Substitutions in an antibody Fv against a DUF2513 domain-containing protein

The chemical problem at this site was to cover a largely helical surface where leucine, isoleucine, methionine and proline lay among charged and polar residues. A binder had to bury the nonpolar groups while leaving their polar neighbours with either water or a hydrogen-bond partner. The target was a DUF2513 domain-containing protein from Ligilactobacillus salivarius, possibly just one domain of it. All structures were computer models, and the effects on binding were predicted by scoring their interfaces, with nothing measured.

Target sequence: MTPENYFNLCNLLIKTINDFYIRDRDTLLLKIKNNDLIVTLSKEISPLMLEQQIDNILMDMINIGLINGSATSTKMRPIFTFRGLTSKGMEYISSINSNTIKNKMKKAIHDEGLPLTIPSLLKVLGKTIC

Starting Fv: VH: QVQLVQSGAEVRKPGASVTVSCKTSGYTFTKYDIVWVRQAPGQGLEWMGVIAPSDGKTYFAQKFKGRVTLTRDTSTSTVFMELSSLRSDDTAIYYCARPFFGEEIGPSGGKIGFWGQGTLVTVSS VL: DIVMTQSPLSLPVTPGEAASISCRSSQSLSEGSLFTYLDWYLQKPGQSPQLLIYLASQRFTGVPHRFSGSGSGTEFTLKISRVEAEDVGVYYCMQSYSDTTFGQGTKVEIK

The prefixes H: and L: mark the binder's heavy and light chains, and residues without a prefix belong to the target. Numbering runs sequentially along each chain. At the start, CDR-L1 lay against the helical residues around L29 and E51, CDR-L2 met P47, CDR-L3 reached the loop carrying M76 and R77, and CDR-H3 covered the stretch from K43 to P47. Each design was made from the running best and compared with it.

1. H:E103->Q replaced a CDR-H3 glutamate that only grazed M49. The design was a better predicted binder and became the running best. The glutamine touched M49 just as lightly, so the contacts did not explain the gain. Since the two side chains have nearly the same shape, losing the negative charge may have helped, perhaps by making it less costly to shield this position from water.

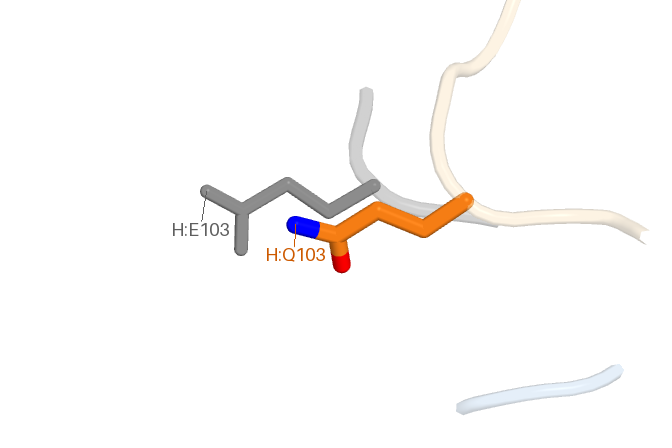
The H:E103->Q site, with no target residue near enough to draw; close-ups show the old side chain in gray, the new one in orange and target residues in blue. Dashes in these pictures mark polar contacts in a single prediction; the description keeps to bonds found in a majority of the models.

2. L:F35->V changed a CDR-L1 phenylalanine that rested against S42, P47, L50 and E51. This design was predicted to bind far worse and was set aside. It could not be placed on the target with confidence, so its contacts were unknown. Valine is hydrophobic but short, and probably could not span the surface that the ring had covered.

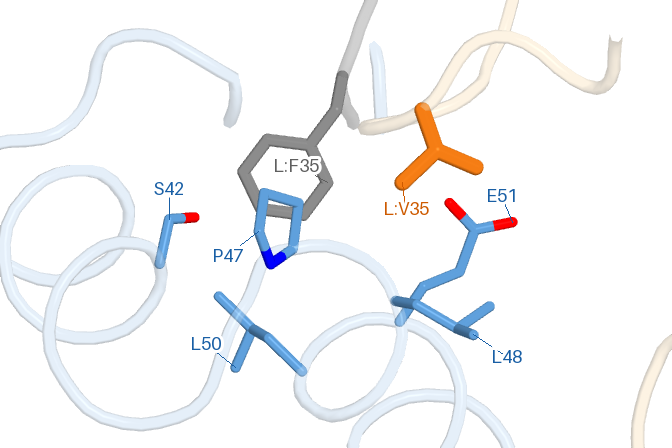
L:F35->V with target residues S42, P47, L48, L50 and E51.

3. L:F35->G removed the same side chain altogether, taking the ring away from S42, P47, L50 and E51. The predicted effect was strongly negative, and the phenylalanine stayed. Again no reliable binding mode emerged. As with valine, lost packing was the likely cause, and glycine may also have made the loop more flexible.

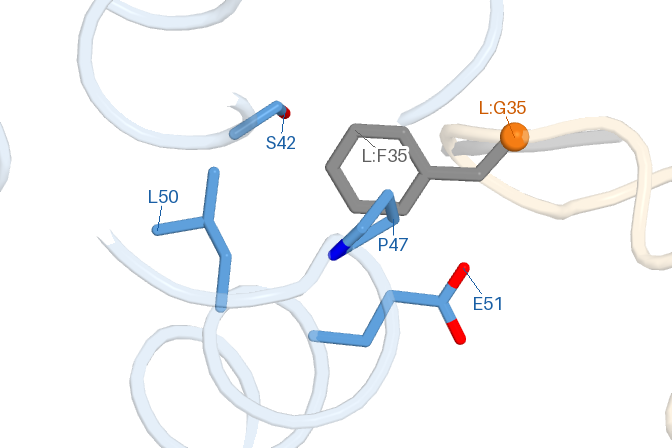
L:F35->G with target residues S42, P47, L50 and E51.

4. L:Q58->R was made in CDR-L2, where the glutamine had only a faint contact with K43. It was predicted to improve binding and joined H:E103->Q in the running best. The arginine formed a hydrogen bond to S42, although L:L34 lost its contact with L50. A longer side chain ending in several hydrogen-bond donors plausibly reached a partner that glutamine had missed.

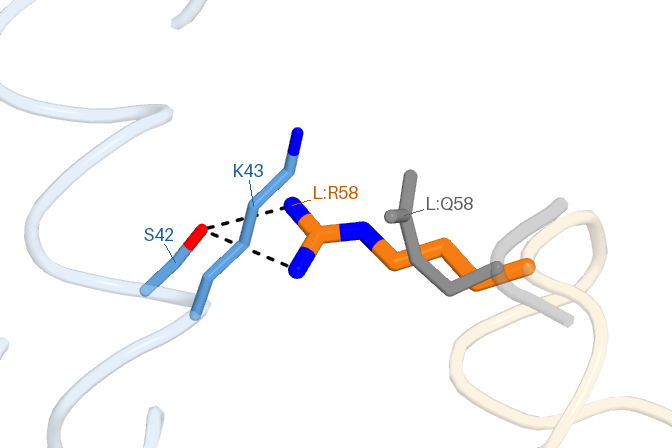
L:Q58->R beside target residues S42 and K43.

5. H:F101->P exchanged the CDR-H3 ring that lay over I45, S46 and P47. The design was inferior by the score and was not kept. Proline only skimmed E44 and S46, and H:K111 lost its packing against P47. New contacts between H:F100 and P47 and between L:L34 and L50 apparently did not compensate. Proline offers less surface than phenylalanine and restricts the backbone, and either could have mattered.

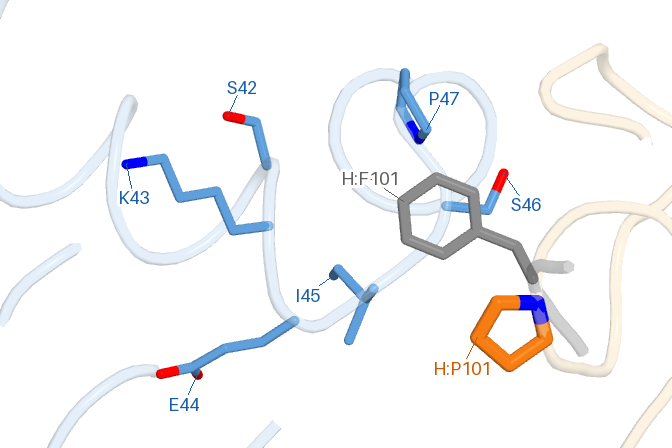
H:F101->P with the target stretch from S42 to P47.

6. L:L55->P altered a CDR-L2 leucine in contact with P47. The result was a much poorer predicted binder, so leucine was retained. The modelling gave no trustworthy arrangement of the complex. Proline may have removed the packing, distorted the short loop, or both, and this substitution could not separate those possibilities.

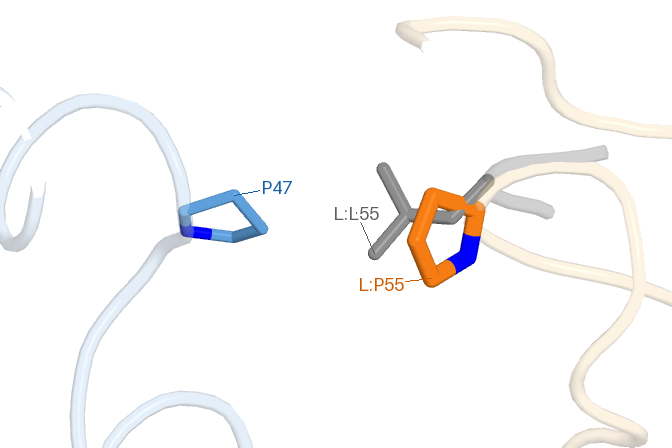
L:L55->P next to target residue P47.

7. L:F35->N put a small amide in place of the ring that contacted S42, P47, L50 and E51. It was predicted to impair binding severely and was dropped. The position of the Fv on the target was once more uncertain. A branched hydrocarbon, a bare backbone and a polar group had now all fared badly here, which suggested a need for a large nonpolar surface.

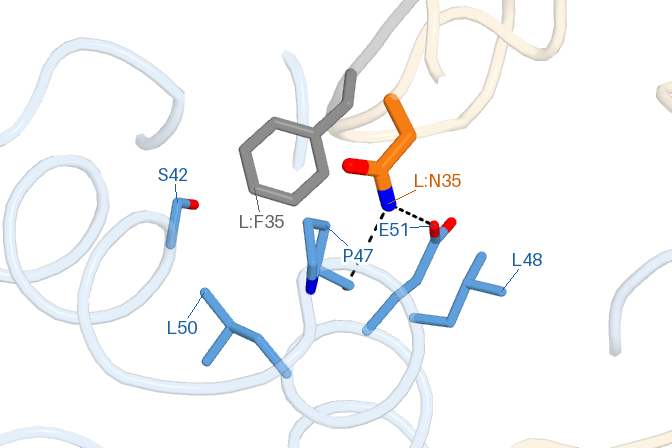
L:F35->N with target residues S42, P47, L48, L50 and E51.

8. L:Y97->L replaced the CDR-L3 tyrosine that leaned on M76 and R77. The predicted effect was negative, and the running best was unchanged. Leucine made only a glancing contact with R77. Elsewhere, L:S33 traded its hydrogen bond to E51 for one to R77, and L:Y37 lost contact with P47. A flat aromatic ring can lie along both methionine and arginine side chains, which leucine probably did less well.

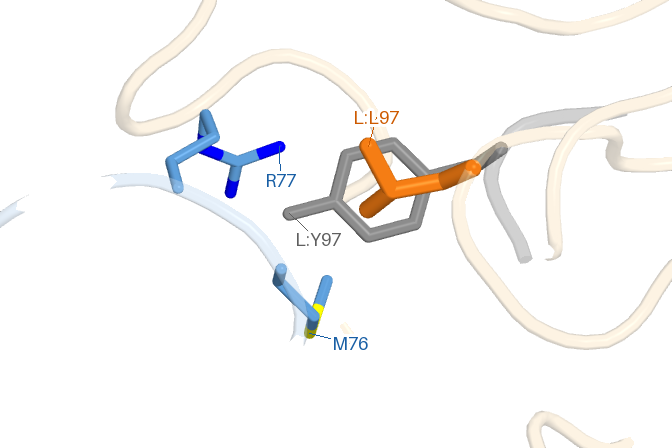
L:Y97->L beside target residues M76 and R77.

9. H:K111->Q changed a CDR-H3 lysine that sat against P47. This design was superior by the score and became the running best, retaining both earlier substitutions. The glutamine hardly reached P47, and a hydrogen bond from the backbone of L:G32 to R77 disappeared, so the contacts did not account for the improvement. One possibility was that a neutral amide was easier to accommodate than a charge beside the nonpolar proline.

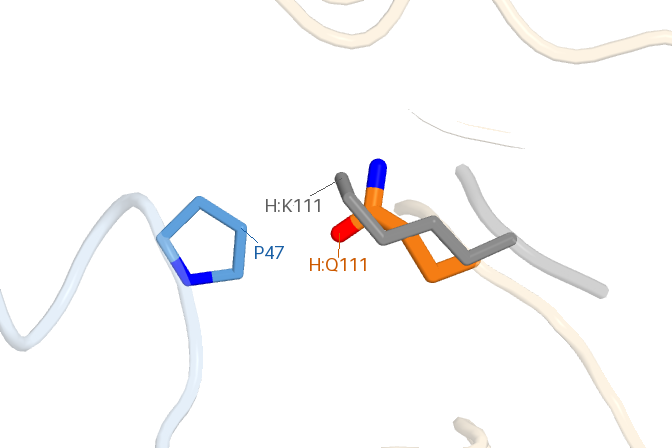
H:K111->Q next to target residue P47.

10. L:S30->D introduced a negative charge at a CDR-L1 position with no persistent target contact. Predicted binding was essentially unchanged, and serine was kept. The aspartate found no steady partner either, and probably remained in water, where its charge mattered little to the interface.

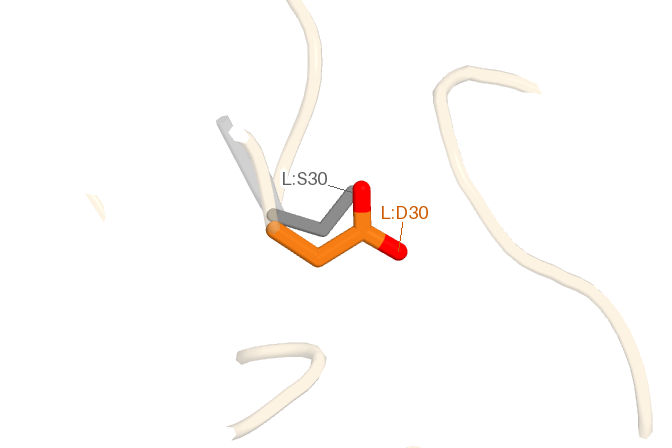
The L:S30->D site, with no target residue near enough to draw.

11. L:Y37->Q replaced a CDR-L1 tyrosine that packed against P47, L48 and E51 and also hydrogen-bonded to E51. The design was predicted to bind much worse and was discarded. Glutamine merely brushed P47 and L48 and made no bond to E51, although the backbone of L:G32 regained its bond to R77. Tyrosine had seemingly done two jobs, covering nonpolar surface with its ring while holding its hydroxyl at the carboxylate.

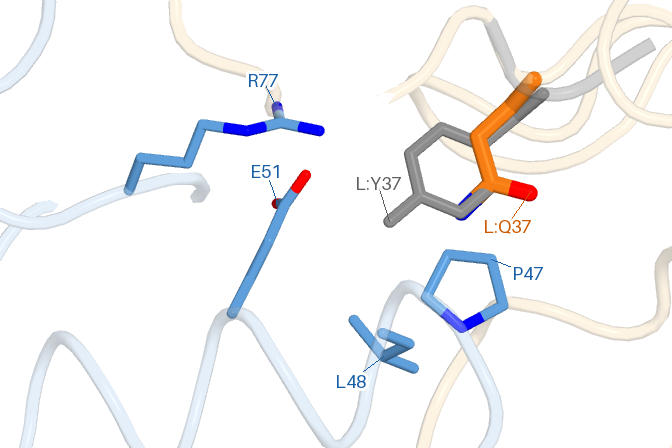
L:Y37->Q with target residues P47, L48, E51 and R77.

12. L:Y97->L was tried again, now with H:K111->Q present and the tyrosine still against M76 and R77. It gave a poorer predicted binder, and tyrosine remained. This time leucine packed against M76 but not R77, while the backbone of L:G32 gained a hydrogen bond to R77. In neither background did leucine engage both residues, which supported the case for a broad ring.

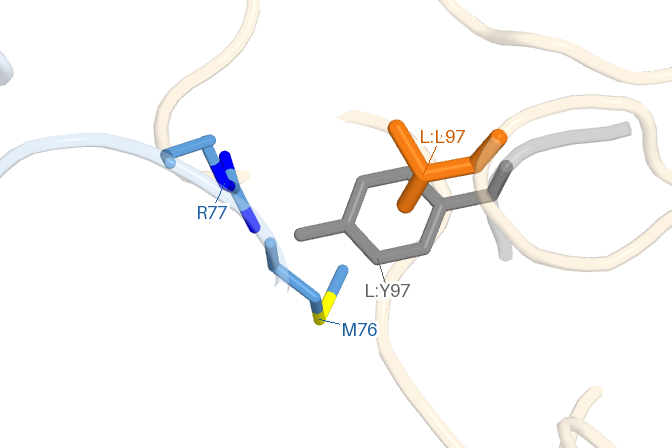
L:Y97->L in the H:K111->Q background, with target residues M76 and R77.

13. L:L34->V shortened a CDR-L1 leucine that nestled among L29, I32, K33, I38, L50 and E51, with its backbone hydrogen-bonded to E51. The design was far inferior by the score and was not carried forward. Valine preserved the backbone bond and the contacts with L29 and K33, but no longer packed against I32, I38, L50 or E51. H:I105 picked up a contact with Q52. Valine was probably too short to fill this hydrophobic pocket.

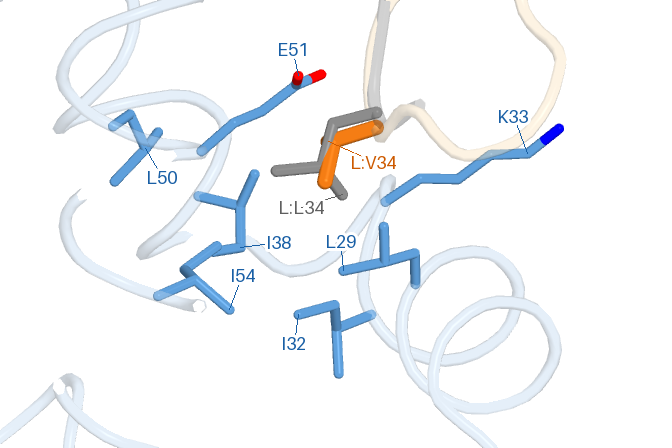
L:L34->V among target residues L29, I32, K33, I38, L50, E51 and I54.

14. L:L34->K placed a long, charged side chain where leucine had filled that same pocket. The predicted effect was strongly negative, so leucine stayed. No dependable model of the complex was obtained. Despite the nearby E51, lysine would probably have had to bury its charge among hydrocarbons. Together with valine, it suggested that both fit and nonpolar character mattered here.

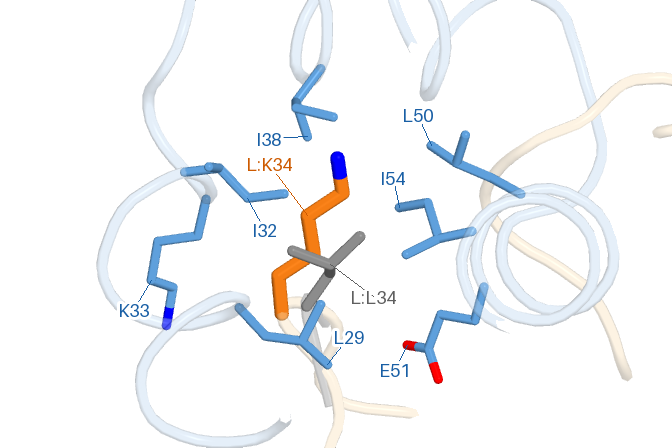
L:L34->K laid onto the earlier design's pose, with target residues L29, I32, K33, I38, L50, E51 and I54.

15. H:I105->L swapped a CDR-H3 isoleucine that rested on M49 for its isomer. The predicted effect was neutral, and the running best stood. Leucine lightly touched Q52 instead of packing on M49, suggesting that this particular contact contributed little.

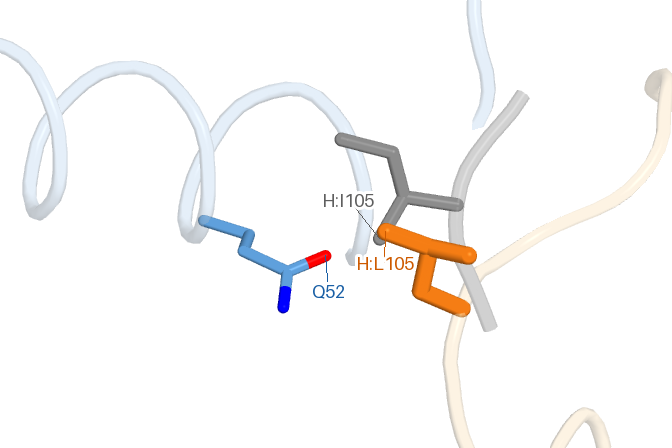
H:I105->L with the old binder laid onto the new pose, beside target residue Q52.

The best design overall carried H:E103->Q/L:Q58->R/H:K111->Q and was predicted to bind far better than the starting Fv. Its interface was modelled with moderate confidence. In that model, L:R58 hydrogen-bonded to both the backbone and the side chain of S42, while H:Q103, H:E104 and H:I105 packed against M49.

Final Fv: VH: QVQLVQSGAEVRKPGASVTVSCKTSGYTFTKYDIVWVRQAPGQGLEWMGVIAPSDGKTYFAQKFKGRVTLTRDTSTSTVFMELSSLRSDDTAIYYCARPFFGQEIGPSGGQIGFWGQGTLVTVSS VL: DIVMTQSPLSLPVTPGEAASISCRSSQSLSEGSLFTYLDWYLQKPGQSPQLLIYLASRRFTGVPHRFSGSGSGTEFTLKISRVEAEDVGVYYCMQSYSDTTFGQGTKVEIK

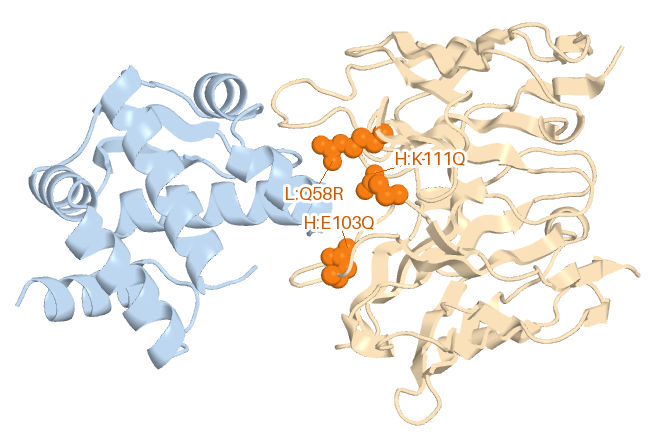
The whole final complex, with the target in pale blue, the binder in pale orange and the side chains that differ from the start as orange spheres.

For this target, the predictions favored an interface carried by hydrophobic and aromatic side chains, above all in CDR-L1. They favored leucine at L:34 for the pocket lined by L29, I32, I38 and L50, a large ring at L:35 over P47 and L50, and tyrosine at L:37 to combine packing with a hydrogen bond to E51. Leucine at L:55 and phenylalanine at H:101 completed the cover around P47, and tyrosine at L:97 suited M76 and R77.

Around that core, the predictions favored a long hydrogen-bond donor, arginine, at L:58 to reach S42, and neutral glutamine over the original charges at H:103 and H:111, for reasons that remained unclear. L:30 and H:105 were indifferent to the single substitution tried at each. The changes to avoid, by these predictions, were smaller or more polar side chains at the core positions, a charge in the L:34 pocket, and proline at L:55 or H:101.